The starting design is an 89-residue helical minibinder that sits against a helical stretch and neighbouring strands of its target, a DUF1330 domain-containing protein from leotiomyceta.

Target sequence: MAKWKHLLDNIPSDFPEDKPVFMLNLLQFYDQAQYPTGSKHSPCSGKEAWVVRYVTEFRRLATEAGGFELAYLGLPASKIVGEDGEKWDAVVLVKYTNIETFRKTLGSDDYAVTAAEHRDAALKDWKLIASTQVIIPE

Starting binder: MSEVERKAAKALAFLLVLPISPEDLMELRAEFIERGGDPDDFLSALGEAMEALMESFNSEEEFKRYFERAKKDPEARKEMVEFIREKLQ

This is the structural model for those sequences.
């Protein structure tokens, strides 16, 4: 069952359409990927399911939809401020050409059939925050 | 941060840019395990192999040209996969 089936509904109707969009991902992996009973996918860690199985489908789809860049990848060292029990395993900032590229990537039938299953099996928790860049004076 | 975690992060970064198919990756994984590799080591081993691929070029510019060629040329992609296969052994 898809965990984040309606994520595109949270894009505001007035989101800028002509700017690159930066998607901040906070990822928490399952220790073992949680595929549905009877899945054809061999067992693996949640991290492997995301990094190998999900990312390769995502990359193909996002490239076809208009392109993206990896803007930042970080491994959390410490939770300086946060809720009790909150734990993130990776911080990933993905820059998409624009919001339509993001919408086409994650909203495609191909993504739903090929990528989403791996994402849902891999991620115990996920935060995804859309932003546009503010130019910082020197 | 452990060496294993650092190598796994390298695999993630490279898989976001290198045009390796899911089918090729699953084949590489199966072969790694068949040859006695621990499944828990695959991701770090993959990261190490991909780092070796990048280091086989004389410059970042050469690597970027190779990567752009591999996006369009199936034979270049096949060569890339074979290089990674050799490094996983």
């Amino acid at each position: 069952m898809a965990k984040w089936k309606h994520l595109l509904d949270n894009i505001p109707s007035d989101f800028p359409e002509d700017k690159p969009v930066f998607m901040l991902n906070l990822l928490q992996f399952y220790d073992q990927a949680q595929y549905p009973t009877g899945s054809k996918h061999s067992p693996c860690s949640g991290k492997e399911a995301w990094v190998v199985r999900y990312v390769t489908e995502f990359r193909r789809l996002a490239t076809e939809a208009g392109g993206f860049e990896l803007a930042y990848l970080g491994l959390p060292a410490s939770k300086i401020v946060g809720e009790d029990g909150e734990k993130w395993d990776a911080v990933v900032l993905v820059k998409y050409t624009n919001i339509e590229t993001f919408r086409k990537t994650l909203g495609s039938d191909d993504y739903a059939v090929t990528a989403a299953e791996h994402r849902d099996a891999a991620l115990k928790d996920w935060k995804l925050i859309a932003s546009t860049q503010v130019i910082i004076p020197e | 941060m452990s060496e294993v975690e650092r190598k796994a992060a390298k695999a993630l970064a490279f898989l976001l840019v290198l045009p390796i198919s899911p089918e090729d990756l699953m084949e590489l994984r199966a072969e790694f395990i068949e040859r006695g590799g621990d499944p828990d080591d695959f991701l770090s081993a993959l990261g190490e192999a991909m780092e070796a691929l990048m280091e086989s070029f004389n410059s970042e510019e050469e690597f970027k040209r190779y990567f752009e060629r591999a996006k369009k040329d199936p034979e270049a992609r096949k060569e890339m996969v074979e290089f990674i296969r050799e490094k996983l052994q």

Every structure and outcome here is a model's prediction, not an experimental result.

Binder helix 1 lays L12, L15 and L16 across a hydrophobic patch, while the backbone of L15, L18 and I20 hydrogen-bonds to target R59. Helix 2 brings P22, L25 and R29 to the interface, and helix 3 adds L43. Each candidate mutates the best design so far, called the parent.

## Candidate 1: L12V, P19D

The binder receives L12V and P19D, and what follows is a large predicted impairment of binding. Binder L12 nestles among target W50, V51, V55 and L73, while loop residue P19 grazes target R59. The variant cannot be placed reliably. Valine may underfill the patch, or losing proline may loosen the loop.

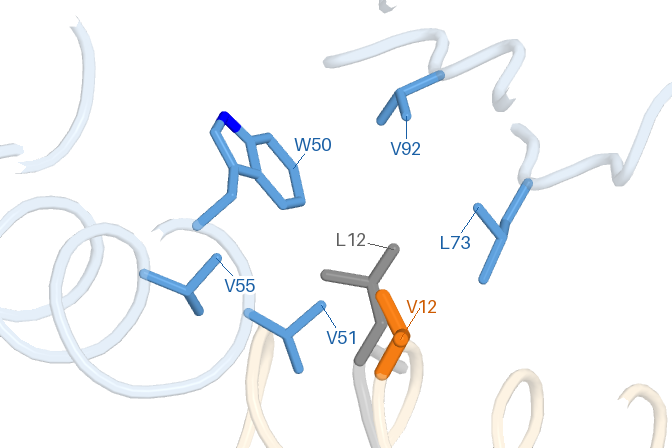
L12V beside target W50, V51, V55 and L73, with the old side chain gray, the new one orange and target residues blue. In every panel, a dashed line is a polar contact in that particular model; only those that persist from model to model count as bonds in the text.

## Candidate 2: I20L, I33L

With I20L and I33L, the predicted binding outlook is negative. Loop position 20 keeps its backbone bond to target R59, and position 33 in helix 2 stays off the interface. Binder L43 gains contact with target E48, but binder R29 loses its hydrogen bond to the backbone of target P43, a possible indirect cost.

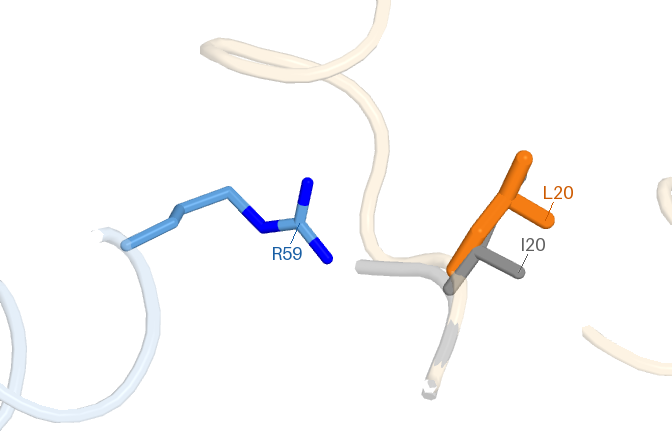
I20L beside target R59.

## Candidate 3: R29G

R29G is predicted to make a far poorer binder than the parent. Besides bonding to target P43, the arginine lies against target E48 and forms a salt bridge with it. Glycine offers no side chain and may weaken helix 2, and no dependable binding arrangement emerges.

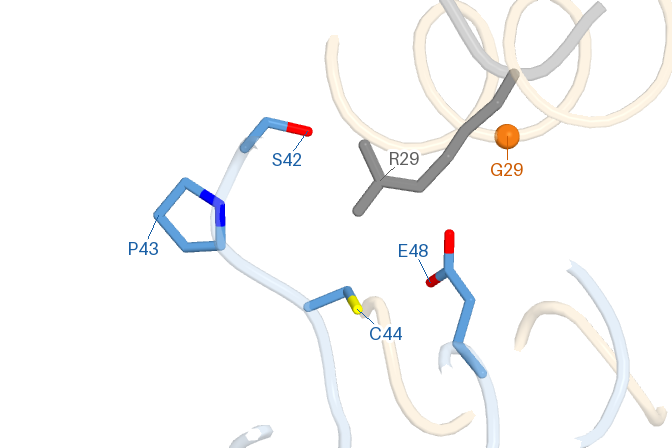
R29G near target S42, P43, C44 and E48.

## Candidate 4: L12F, L43I

Comparing L12F plus L43I with the parent, the computed advantage goes heavily to the parent. Binder L43 normally rests against target K47 and V51, but the variant's placement is uncertain. Phenylalanine may crowd the patch around position 12, or beta-branched isoleucine may fit helix 3 poorly.

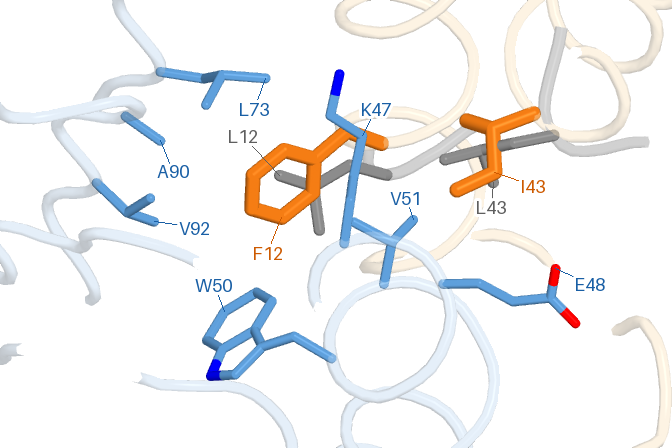
L12F and L43I with target K47, W50, V51 and L73.

## Candidate 5: L12F, I20F

The prediction for L12F with I20F reads as a large loss in affinity. Neither the packing at binder position 12 nor the loop's bond to target R59 can be confidently recovered. Two losses involving L12F suggest that its ring is too bulky, although it is never tested alone.

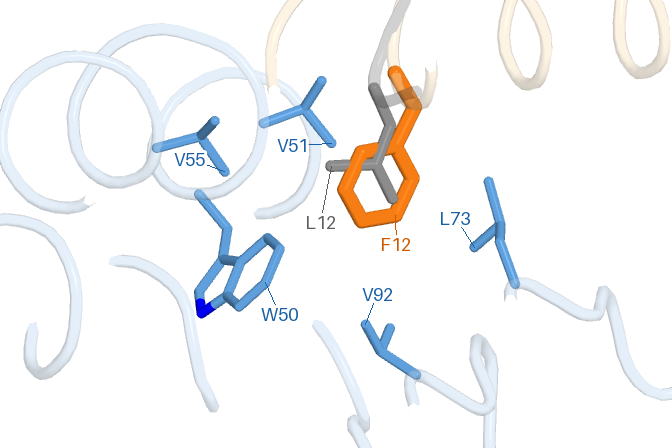
L12F among target W50, V51, V55 and L73.

## Candidate 6: R29F, L46W

Following R29F and L46W, the binder is expected to bind much more weakly. The complex is poorly defined. Phenylalanine cannot pair with the charge of target E48, and tryptophan adds bulk in helix 3, where binder L46 only brushes target V52. Either could contribute.

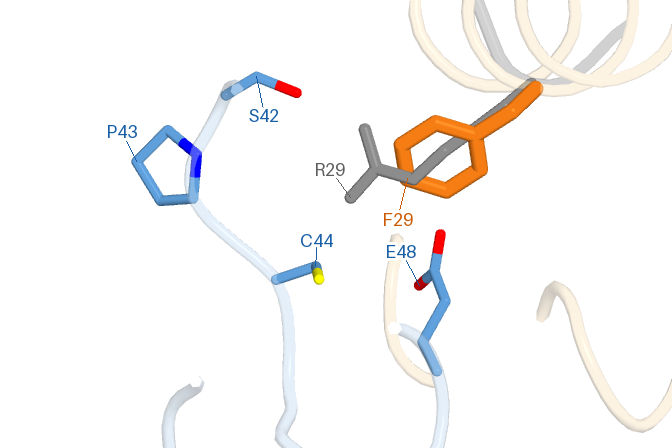
R29F laid onto the parent's pose, near target P43 and E48.

## Candidate 7: R29N, L43W

R29N and L43W change the binder, and modelled binding is severely impaired. No reliable placement results. Asparagine is short and neutral, a poor substitute opposite target E48, while tryptophan may overfill the space beside target K47 and V51.

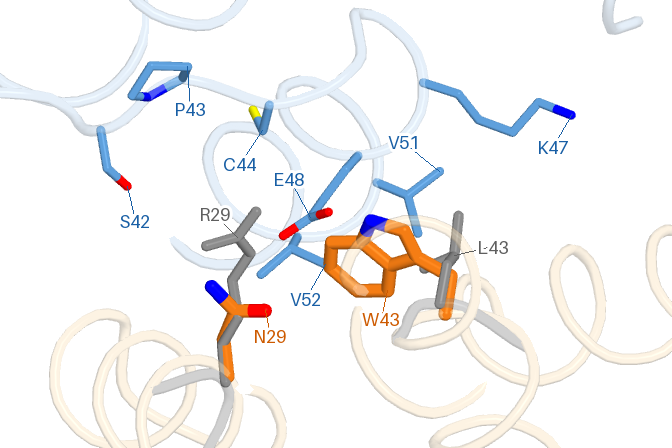
L43W and R29N laid onto the parent's pose, near target P43, K47, E48 and V51.

## Candidate 8: K71R, E82R

For K71R with E82R, the computed binding outlook is unfavorable. These binder positions, in helices 4 and 5, make no steady target contact in the parent, yet the variant's docking becomes uncertain. The contacts do not explain this result.

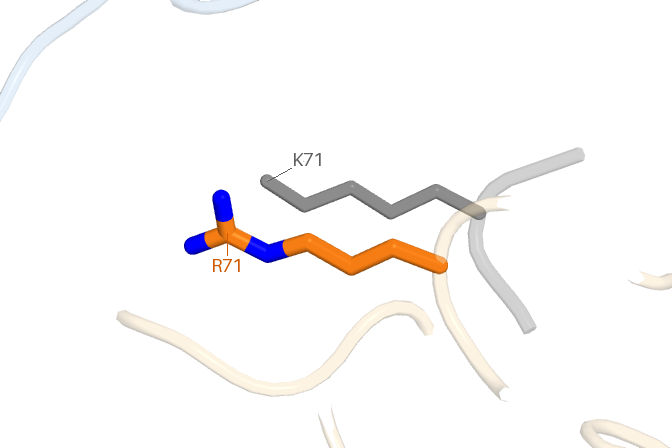
K71R, with no target residue close enough to draw.

## Candidate 9: L16M

L16M yields what is predicted to be a far better binder than the parent. Both side chains reach from helix 1 to target V55, F58, F68 and L70. Since the partners are unchanged, the likely explanation is fit: flexible, unbranched methionine may settle more comfortably into this hydrophobic pocket. This candidate becomes the parent.

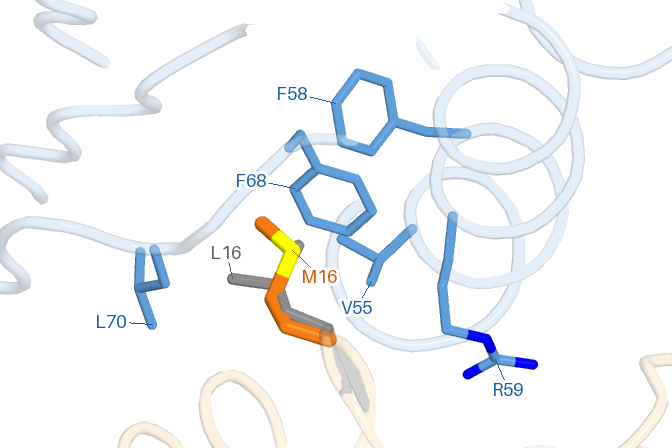
L16M among target V55, F58, F68 and L70.

## Candidate 10: A8E, M26E

Set A8E plus M26E against the parent, and the predicted advantage lies with the variant. In helix 1, A8 hardly reaches target K47 and V51, whereas E8 lies along K47 and forms a salt bridge. In helix 2, E26 replaces glancing contacts to target V52 and R53 with a salt bridge to R53. Complementing these positive charges plausibly helps, though neither mutation is isolated. Both carry forward.

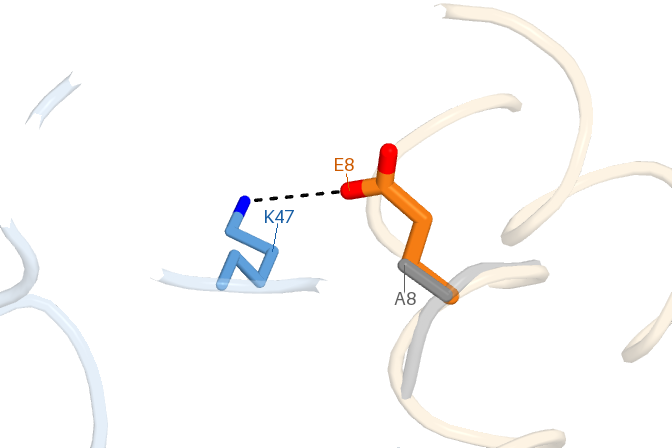
A8E beside target K47.

## Candidate 11: R29T, L43K

R29T with L43K comes out as a steep drop in predicted affinity. The parent's R29 engages target S42, P43 and E48, while the variant has no trustworthy placement. Threonine lacks arginine's reach and charge, and lysine at binder position 43 may be repelled by target K47.

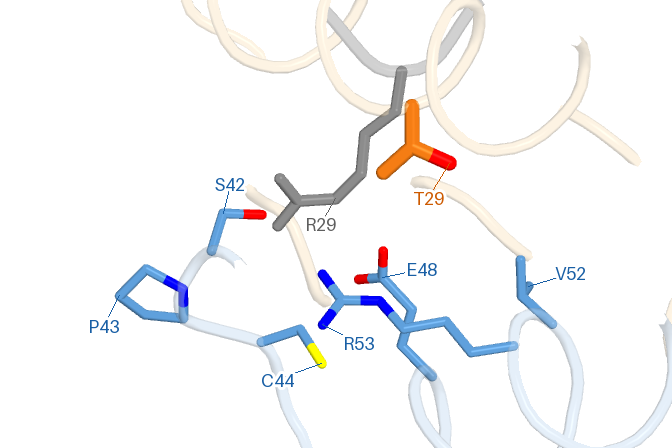
R29T near target S42, P43, E48 and R53.

## Candidate 12: P22L, F67V

After P22L and F67V, the binder is modelled to bind more strongly. In this parent, P22 only skims target T56 and E57; leucine presses against both and against target R53. Binder position 67, in helix 4, stays off the interface. Added packing from helix 2 is a plausible cause, but the two effects are not separated. Both mutations join the parent.

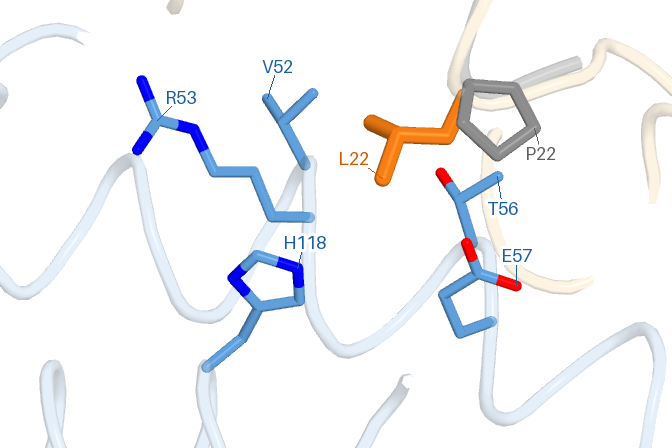
P22L beside target R53, T56 and E57.

## Candidate 13: M16L, L18D

The binder takes M16L and L18D, and predicted binding suffers. Position 16 keeps its pocket partners, and loop position 18 its backbone bond to target R59. In helix 2, binder L25 loses target T56, while binder L22 and R29 gain target V52 and S42, respectively. The result fits a preference for methionine at 16, though aspartate may also matter.

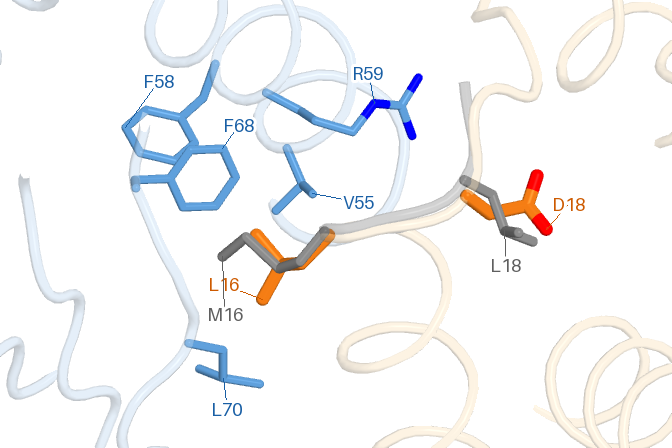
M16L and L18D with target V55, F58, R59, F68 and L70.

## Candidate 14: L22W, P39N

The predicted binding outlook for L22W with P39N is strongly negative. Tryptophan keeps leucine's partners and adds a hydrogen bond to target E57, and binder E8 gains packing against target K47. Position 39, in helix 3, remains at the fringe of target E48. These contacts leave the loss unexplained.

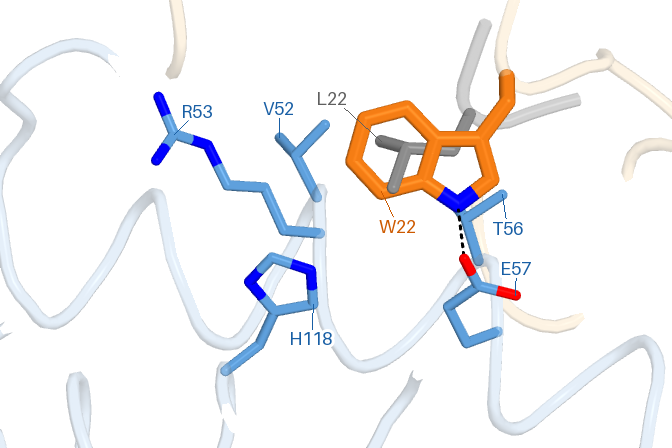
L22W beside target R53, T56 and E57.

## Candidate 15: E26H, R29K

E26H and R29K give a binder predicted to be on par with the parent. Binder E26 by now only grazes target R53, and histidine rests against it. Lysine loses the bond to target P43 but keeps the salt bridge with target E48, suggesting that positive charge matters most at position 29. The parent is retained.

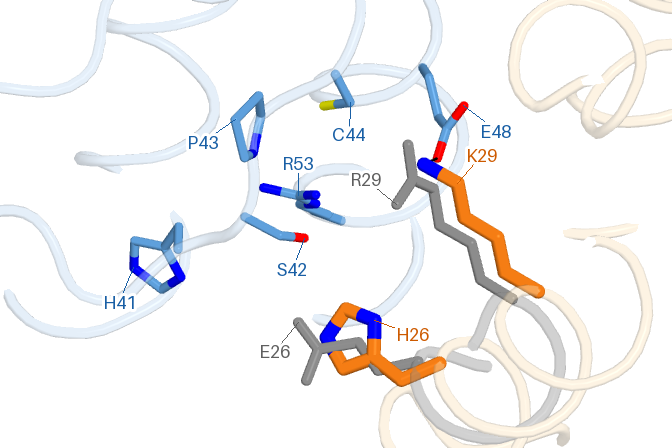
R29K and E26H with target P43, E48 and R53.

## Candidate 16: P19Y

Between P19Y and the parent, the computed binding advantage is the parent's. Both side chains make only marginal contact with target R59, so contacts offer no explanation. Proline's rigidity may help shape the binder loop that bonds to this arginine.

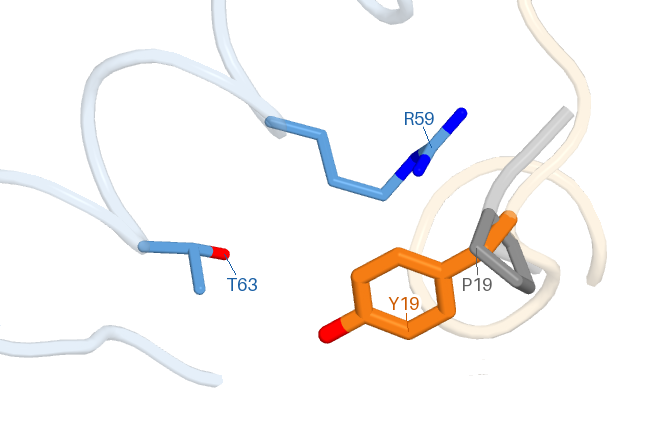
P19Y near target R59 and T63.

## The final design and what the target wants

The best design is candidate 12, carrying A8E, L16M, P22L, M26E and F67V, and it is predicted to bind far better than the start.

Final binder: MSEVERKEAKALAFLMVLPISLEDLEELRAEFIERGGDPDDFLSALGEAMEALMESFNSEEEFKRYVERAKKDPEARKEMVEFIREKLQ

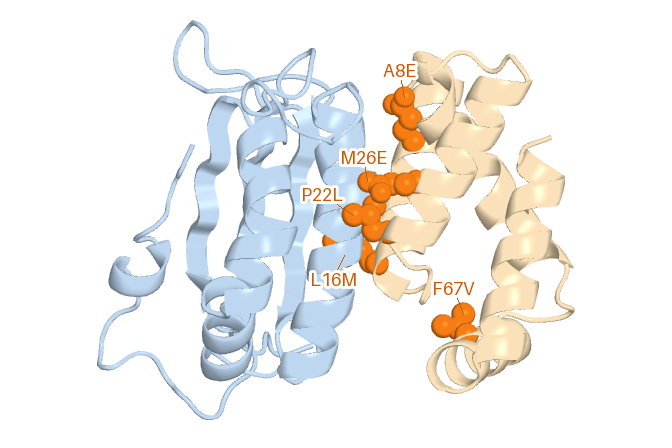
The final complex, with the target pale blue, the binder pale orange and side chains that differ from the start as orange spheres.

The predictions favor a closely fitted hydrophobic centre: leucine at binder position 12 against target W50, V51 and L73, and methionine at 16 against target V55, F58, F68 and L70. Binder leucines at 15, 22, 25 and 43 extend the packing, while the backbone at 15, 18 and 20 holds target R59, with proline preferred at 19.

Around this centre they favor complementary charge, especially a long, positive side chain at binder position 29 for target E48. Glutamates at 8 and 26 are favored as a pair, although only E8 keeps its salt bridge, to target K47, in the final complex.

They disfavor neutral residues at 29. On the evidence of paired mutations only, they also argue against valine or phenylalanine at 12, tryptophan at 22, and isoleucine, tryptophan or lysine at 43.